Designing a nanobody against a Sphingobacterium putative endonuclease

The target is a putative endonuclease from Sphingobacterium, or possibly one domain of it.

Target sequence: MYFVYVLYSSALDRYYVGYTSDLFDRLKKHNNHHRGFTGRTSDWRIVYTEIYEEKLQAMDREQEIKSWKSRKRLINLISSAGSGHSD

Starting nanobody: EVQLVESGGRLVRTGGSLRLSCAASGRNFIIFVMGWFRQAPGKEREVVAAINFFNGGTWHADFVKGRFTISRDNAKNTVYLQMNSLKPEDTAVYYCAAVVLDLDTNRSYSYWGQGTQVTVSS

Predicted complex (target, then binder):
Amino acid sequence: MYFVYVLYSSALDRYYVGYTSDLFDRLKKHNNHHRGFTGRTSDWRIVYTEIYEEKLQAMDREQEIKSWKSRKRLINLISSAGSGHSD
Amino acid sequence: EVQLVESGGRLVRTGGSLRLSCAASGRNFIIFVMGWFRQAPGKEREVVAAINFFNGGTWHADFVKGRFTISRDNAKNTVYLQMNSLKPEDTAVYYCAAVVLDLDTNRSYSYWGQGTQVTVSS
């Protein structure tokens, strides 16, 4: 099981696209402190996810999304998944 | 803060069926993913199934394919696990987990339930 995910930082006003097999455990480790990092320069949060059976499927999707190089297209993806928008 | 509450675990016979539920409660949050995990005595915790709350995409572990089905109710912030054709090796504590965005802090968190015991007798 692999996740493709998108993060957003309001401090940097930037998106990050990645994939992982351990989404639940990764966030658990980050959230055990119940507050943001004192002295940190970013505030990354998840804004979008997809689930894939195999690693190569997630890697291919990550590369596809990165290849768009389009903030507007990325925002449309994030918004459409939450509301079920059609093109 | 979000709380996850599992329910439905009990004793059932081999070949029986059981439905687990997990409701997420709290204020001002969005669920991205929910999943079911299980841990049998002396074994490591393993993922059973997961569902994307945005598009409804699902994943099931090979050892439960054809027997277990994950589903969701977005209006109730609830995930279900329908468990059919139960076997003694399905005996475990089943945990619900969720990946959420807290809209008050704009931060992402993962939450875990307390677990519910499923016991399958011969």

The site on the target combines a strand running from R45 to Y52, a helix carrying L23, F24 and L27, and residues near both ends of the chain. Numbering is sequential along each chain and follows no antibody scheme. All structures and outcomes here are computed predictions, plausible but untested by experiment. Each variant is made from, and compared with, the parent sequence, meaning the best design so far.

1. Problem: What does G35D in CDR1 do to the starting nanobody? Solution: Predicted affinity decreases sharply. Binder G35 only grazes target F24, and the variant cannot be reliably placed on the target. A carboxylate is probably costly in a tight space beside an aromatic ring.

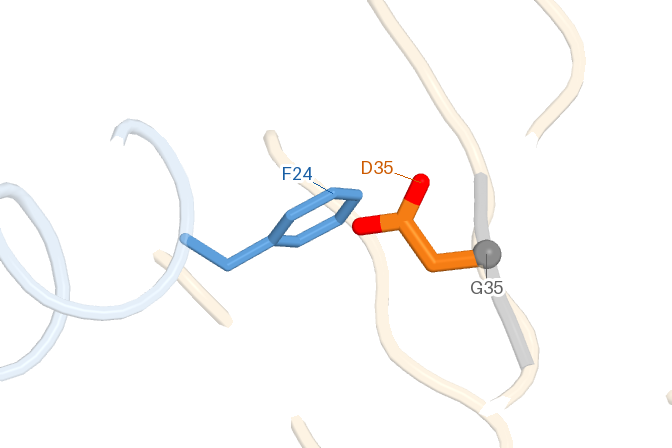
G35D overlaid on the parent's pose near target F24, with the old side chain gray, the new one orange and target residues blue. These views use one predicted model apiece and draw its polar contacts as dashes; a bond that most other predictions lack is treated as absent in the text.

2. Problem: How does the nanobody fare with M34R in CDR1 and N106K in CDR3? Solution: There is a large decrease in predicted affinity. In the parent, M34 brushes target F24 and N106 rests against target R45; the variant has no dependable pose. Arginine may disturb the nanobody's core, or lysine may repel target R45, but the effects cannot be separated.

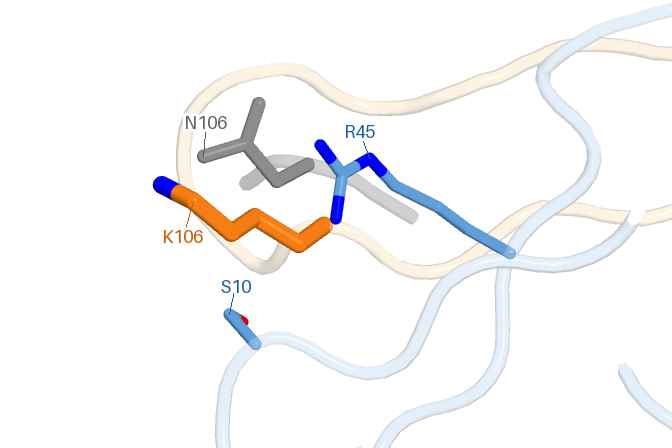
N106K overlaid on the parent's pose, with target S10 and R45.

3. Problem: What follows from M34F, W59Y and S108Y, one in each CDR? Solution: Predicted affinity decreases greatly. Binder M34 scarcely meets the target, but W59 covers target M1, I51 and E53, while S108 fits against target L27 and I46 and hydrogen bonds to the I46 backbone. Tyrosine may be too large for that slot, although the variant's pose is uncertain and any of the replacements could be responsible.

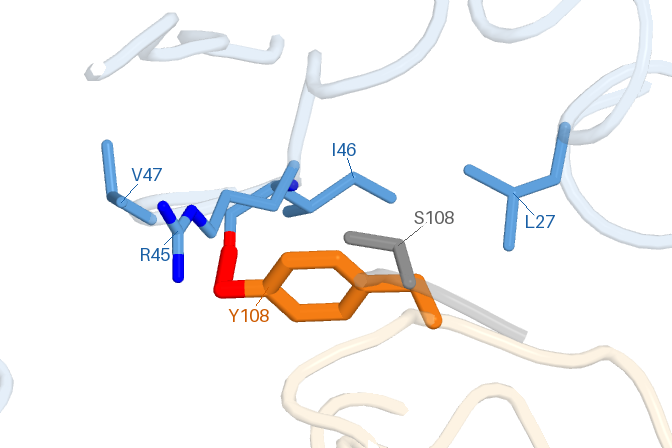
S108Y with target L27, R45, I46 and V47.

4. Problem: What is the effect of F32Y in CDR1 with L101Q in CDR3? Solution: Predicted affinity is about unchanged, and the parent stays. Binder F32 lies across target I46, V47 and Y48, whereas tyrosine concentrates on I46 and hydrogen bonds to its backbone. Glutamine loses most of leucine's contact with target R45, and binder F54 gains contact with target V47 and T49. These changes may cancel.

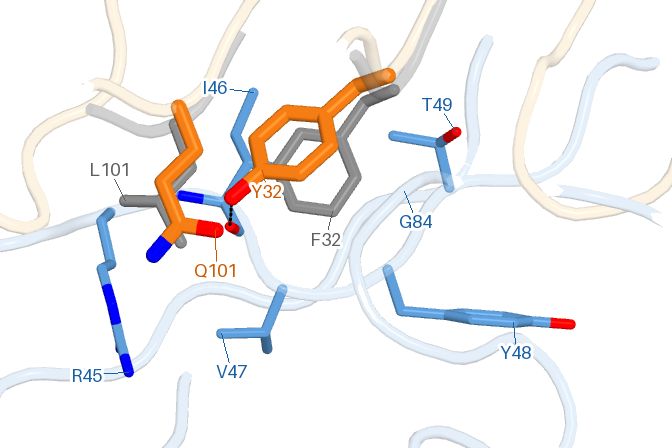
F32Y and L101Q with target R45 through T49.

5. Problem: What about F32V in CDR1 with N106Y in CDR3? Solution: Predicted affinity decreases, and no reliable pose emerges. Valine probably cannot span target I46 to Y48 as phenylalanine does, though tyrosine beside target R45 could also contribute.

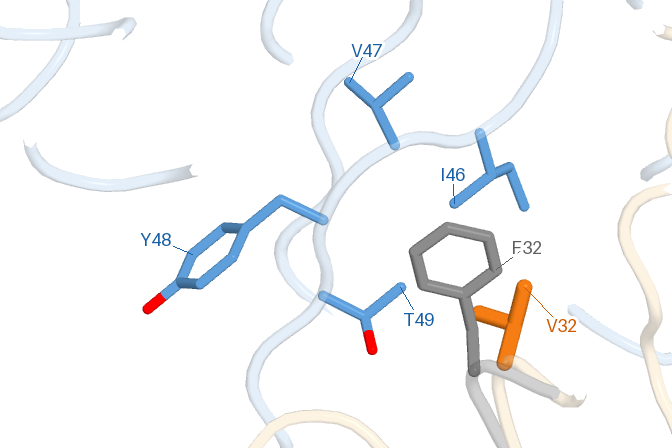
F32V with target I46 through T49.

6. Problem: What does S108I in CDR3 do alone? Solution: It causes a steep decrease in predicted affinity. Serine offers a hydroxyl to the backbone of target I46, while isoleucine brings branched, nonpolar bulk. The variant's placement is uncertain, but the result suggests that this slot suits a compact polar side chain.

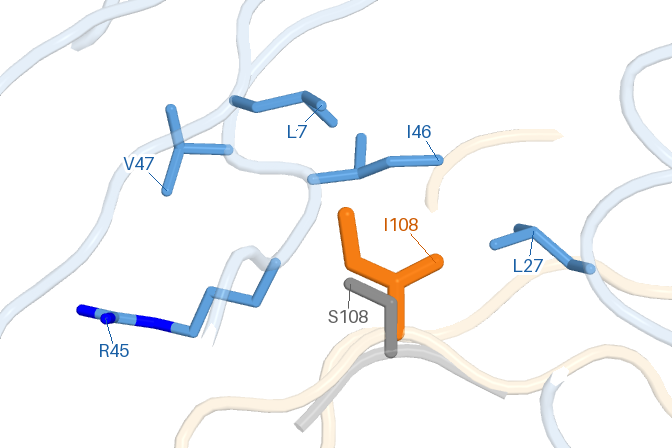
S108I overlaid on the parent's pose, with target L7, L27 and R45 through V47.

7. Problem: What happens with I30R in CDR1? Solution: Predicted affinity increases, and I30R enters the parent sequence. Neither residue holds a steady contact with the target here, so the contacts do not explain the gain.

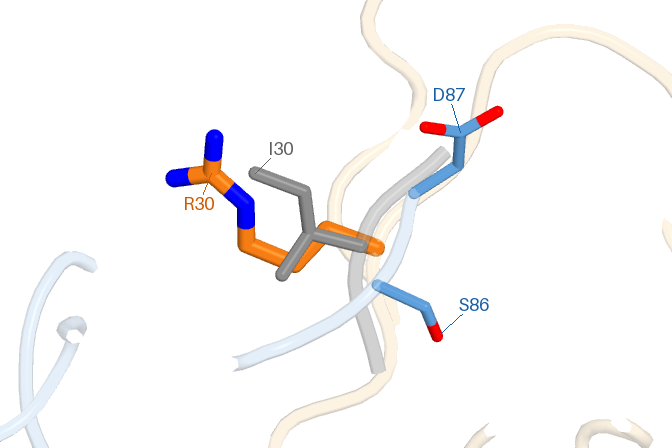
I30R with target S86 and D87.

8. Problem: How does F54S in CDR2 fare alongside R107K and S108N in CDR3? Solution: Predicted affinity increases, and all three are carried forward. Where F54 leans on target A81, serine hydrogen bonds to the backbone of target T49 and pairs its own backbone with target G82. Binder N108 keeps the bond to target I46 and also nestles against target L27 and R45, while K107 gives up arginine's bond to target S42. Binder N28 and F29 gain backbone bonds to target S86. The added hydrogen bonding plausibly helps, but this variant isolates no single cause.

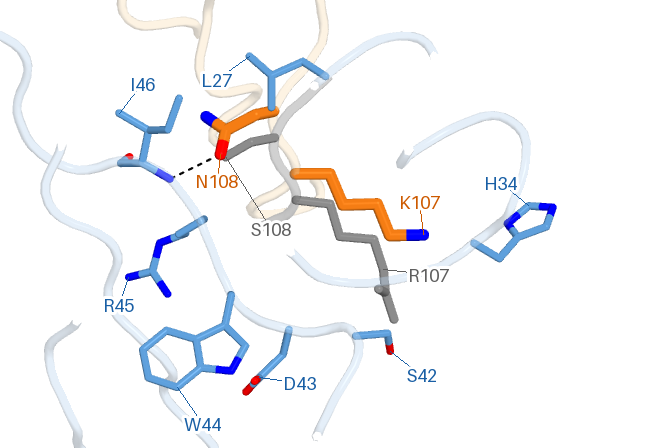
S108N and R107K with target L27, S42, R45 and I46.

9. Problem: What comes of T58V in CDR2 with N108S and S110A in CDR3? Solution: Predicted affinity holds roughly level, so the parent is kept. Either residue at binder position 58 only skims target I51, and S108 retains the bond to target I46. Binder A110 still touches target F24 but loses serine's bond to its backbone, suggesting that this bond is dispensable.

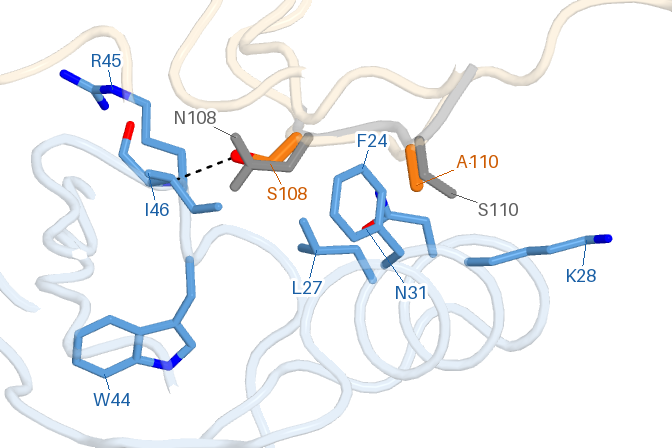
N108S and S110A with target F24, L27, N31 and I46.

10. Problem: What do F29N in CDR1 and S54R in CDR2 do together? Solution: They decrease predicted affinity. Binder R54 rests on target A81 without serine's bonds to target T49 and G82. Binder N29 lets go of target S86, and neighbouring CDR1 residues lose contacts along target G84 to S86. Either set of losses could account for the decrease.

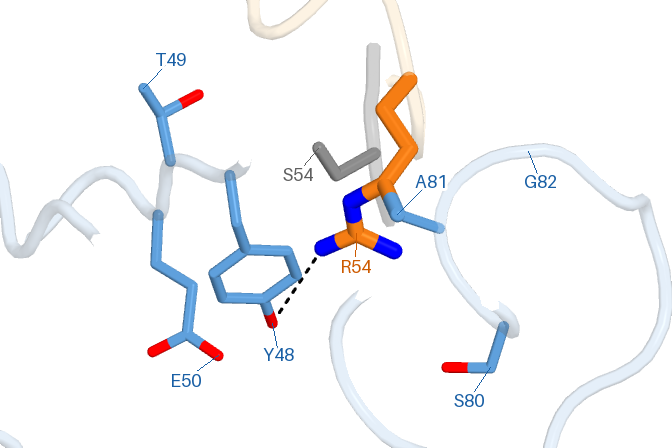
S54R with target Y48, T49, A81 and G82.

11. Problem: How do N55R and T58V, both in CDR2, affect the design? Solution: Predicted affinity stays about the same, and neither is kept. Binder N55 hardly reaches target E50, whereas arginine forms a salt bridge with it; position 58 remains marginal. The gain may be offset by arginine's closeness to positively charged target R61 and by the loss of a salt bridge between binder R45 and target D25.

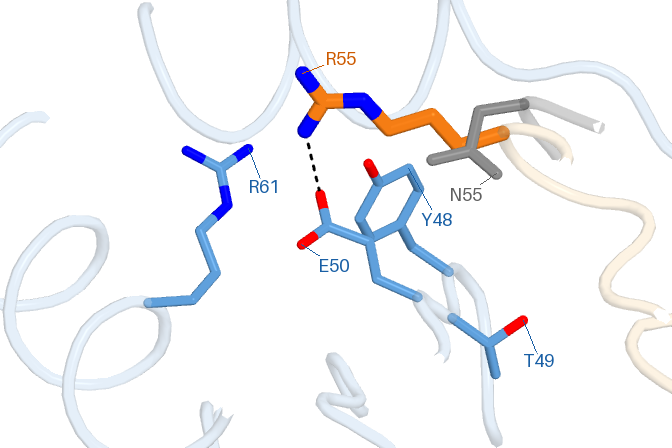
N55R with target E50 and R61.

12. Problem: What results from N28L in CDR1 with S110W in CDR3? Solution: Predicted affinity decreases. Binder L28 preserves the backbone bond to target S86. Tryptophan contacts target F24 without serine's hydrogen bond, while binder V33 and F37 lose their hold on that ring and the salt bridge to target D25 disappears. The large indole may crowd out its neighbours.

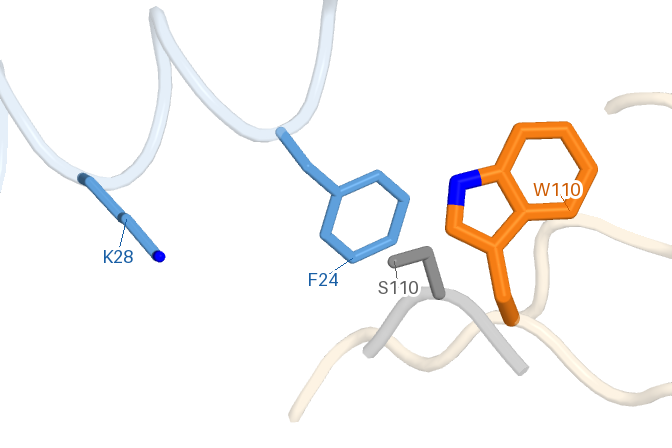
S110W with target F24 and K28.

13. Problem: What does G57R in CDR2 do? Solution: It leaves predicted affinity essentially unchanged and is not adopted. Glycine grazes target I51, and arginine only brushes I51 and Y52, so this position probably lies at the rim. Elsewhere, binder S54 gains contact with target A81 and the salt bridge to target D25 is lost.

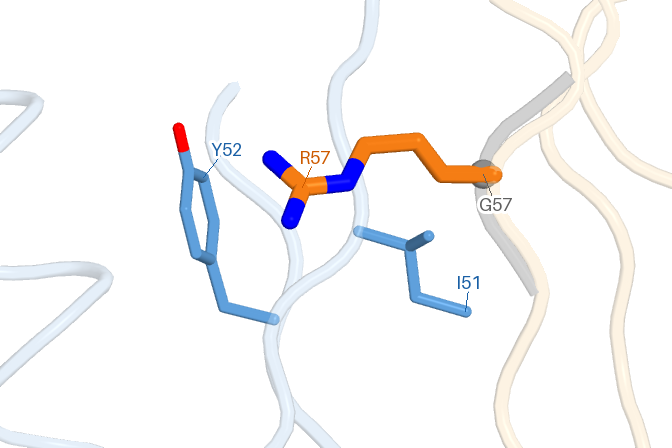
G57R with target I51 and Y52.

14. Problem: What happens when R30A in CDR1 joins N108S and S110R in CDR3? Solution: The combination decreases predicted affinity. Alanine loses arginine's hydrogen bond to target S83 and most of its contact with target H85. Binder R110 gains a salt bridge to target D22, but the bond to the target F24 backbone and the bridge to target D25 both go. Binder S108 still bonds to target I46, which makes the other two replacements likelier causes.

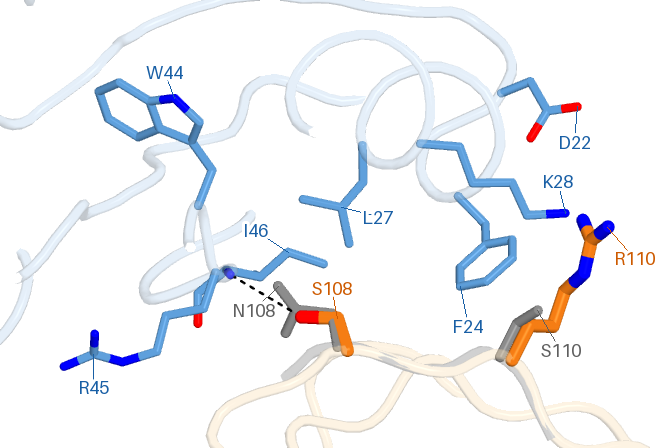
N108S and S110R with target D22, F24, L27 and I46.

15. Problem: What does N108S in CDR3 do by itself? Solution: Predicted affinity is about the same, and N108 stays. Serine loses contact with target R45 but still meets target L27 and bonds to the I46 backbone. This suggests that the gain in variant 8 and the loss in variant 14 come mainly from their other replacements.

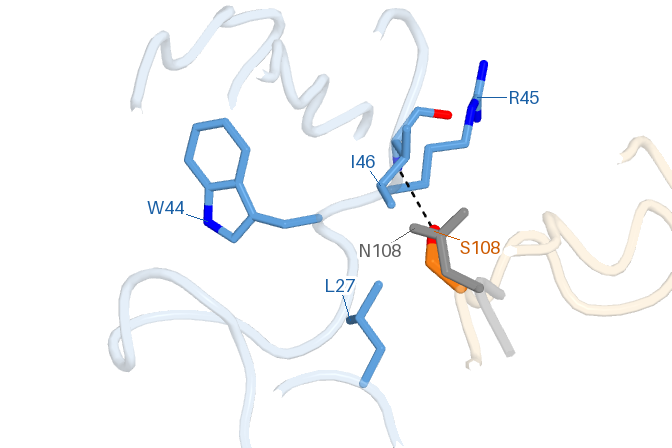
N108S with target L27, W44, R45 and I46.

16. Problem: What is the effect of N52S and T58A in CDR2? Solution: Predicted affinity increases, and both join the parent sequence. Serine keeps asparagine's hydrogen bonds to the backbone and side chain of target T49, while alanine drops a glancing contact with target I51. Binder F32 gains a backbone bond to T49 and binder S54 settles against it, although binder N28 and F29 release target S86. The smaller side chains may let the loops sit closer to the strand, but neither can be credited alone.

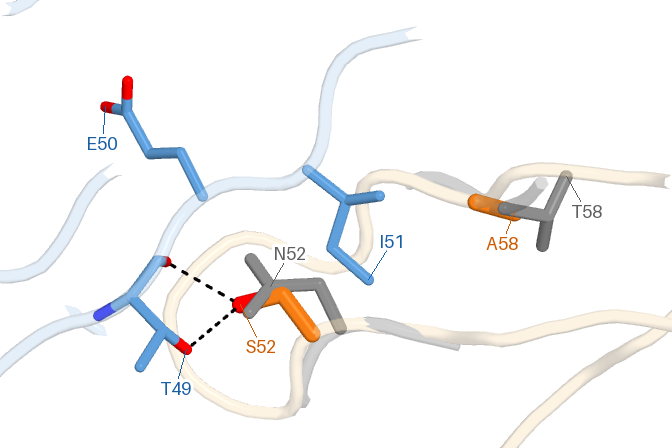
N52S and T58A with target T49, E50 and I51.

17. Problem: How does S54I in CDR2 fare with A97V in CDR3? Solution: Predicted affinity decreases sharply. Isoleucine touches target Y48 and A81 but lacks serine's bonds to target T49 and G82. Binder F32 and V33 also lose contacts with T49, and binder V47 leaves target M1. Disruption around T49 is a likely cause, though valine, which touches target F24 as alanine does, may add crowding.

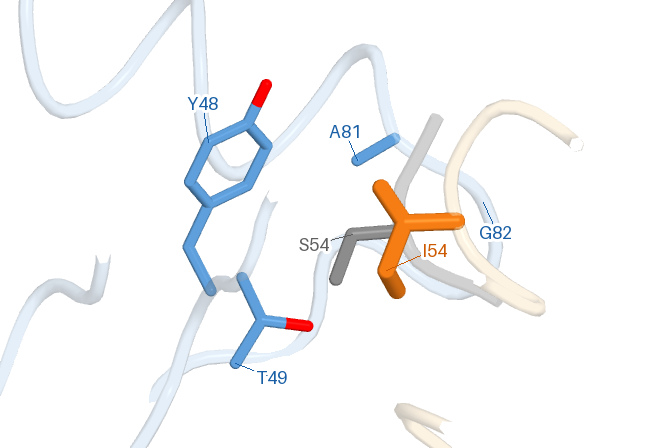
S54I with target Y48, T49, A81 and G82.

The best design overall is variant 16, carrying I30R, N52S, F54S, T58A, R107K and S108N. Its interface is modelled with confidence, and its predicted affinity is far higher than that of the starting nanobody.

Final sequence: EVQLVESGGRLVRTGGSLRLSCAASGRNFRIFVMGWFRQAPGKEREVVAAISFSNGGAWHADFVKGRFTISRDNAKNTVYLQMNSLKPEDTAVYYCAAVVLDLDTNKNYSYWGQGTQVTVSS

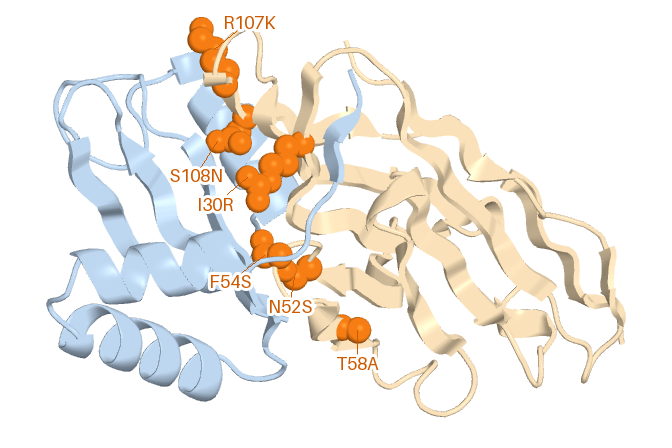
The final complex, with the target pale blue, the binder pale orange and side chains that differ from the start as orange spheres.

The predictions favor a binder that meets the target strand with compact polar side chains: serines at 52 and 54 for target T49, and asparagine or serine at 108 for the target I46 backbone. An aromatic residue at binder position 32 appears to suit the same strand. Arginine is favored over isoleucine at 30, for reasons the contacts leave unclear.

Around target F24, the favored arrangement is a hydrophobic cradle of binder V33, F37, A97, V99 and W112, with a small serine or alanine at 110. Binder W59 covers target M1 and I51, and binder K65 pairs with target E53, although neither is tested alone.

The predictions argue against aspartate at binder position 35 and isoleucine at 108. Less directly, because these come from combined replacements, they discourage bulky residues at 54, 108 and 110 and changes to binder M34. Variants that add a salt bridge at the rim bring no predicted gain, so the stronger case is for preserving close hydrogen bonding along the strand and the packing around target F24.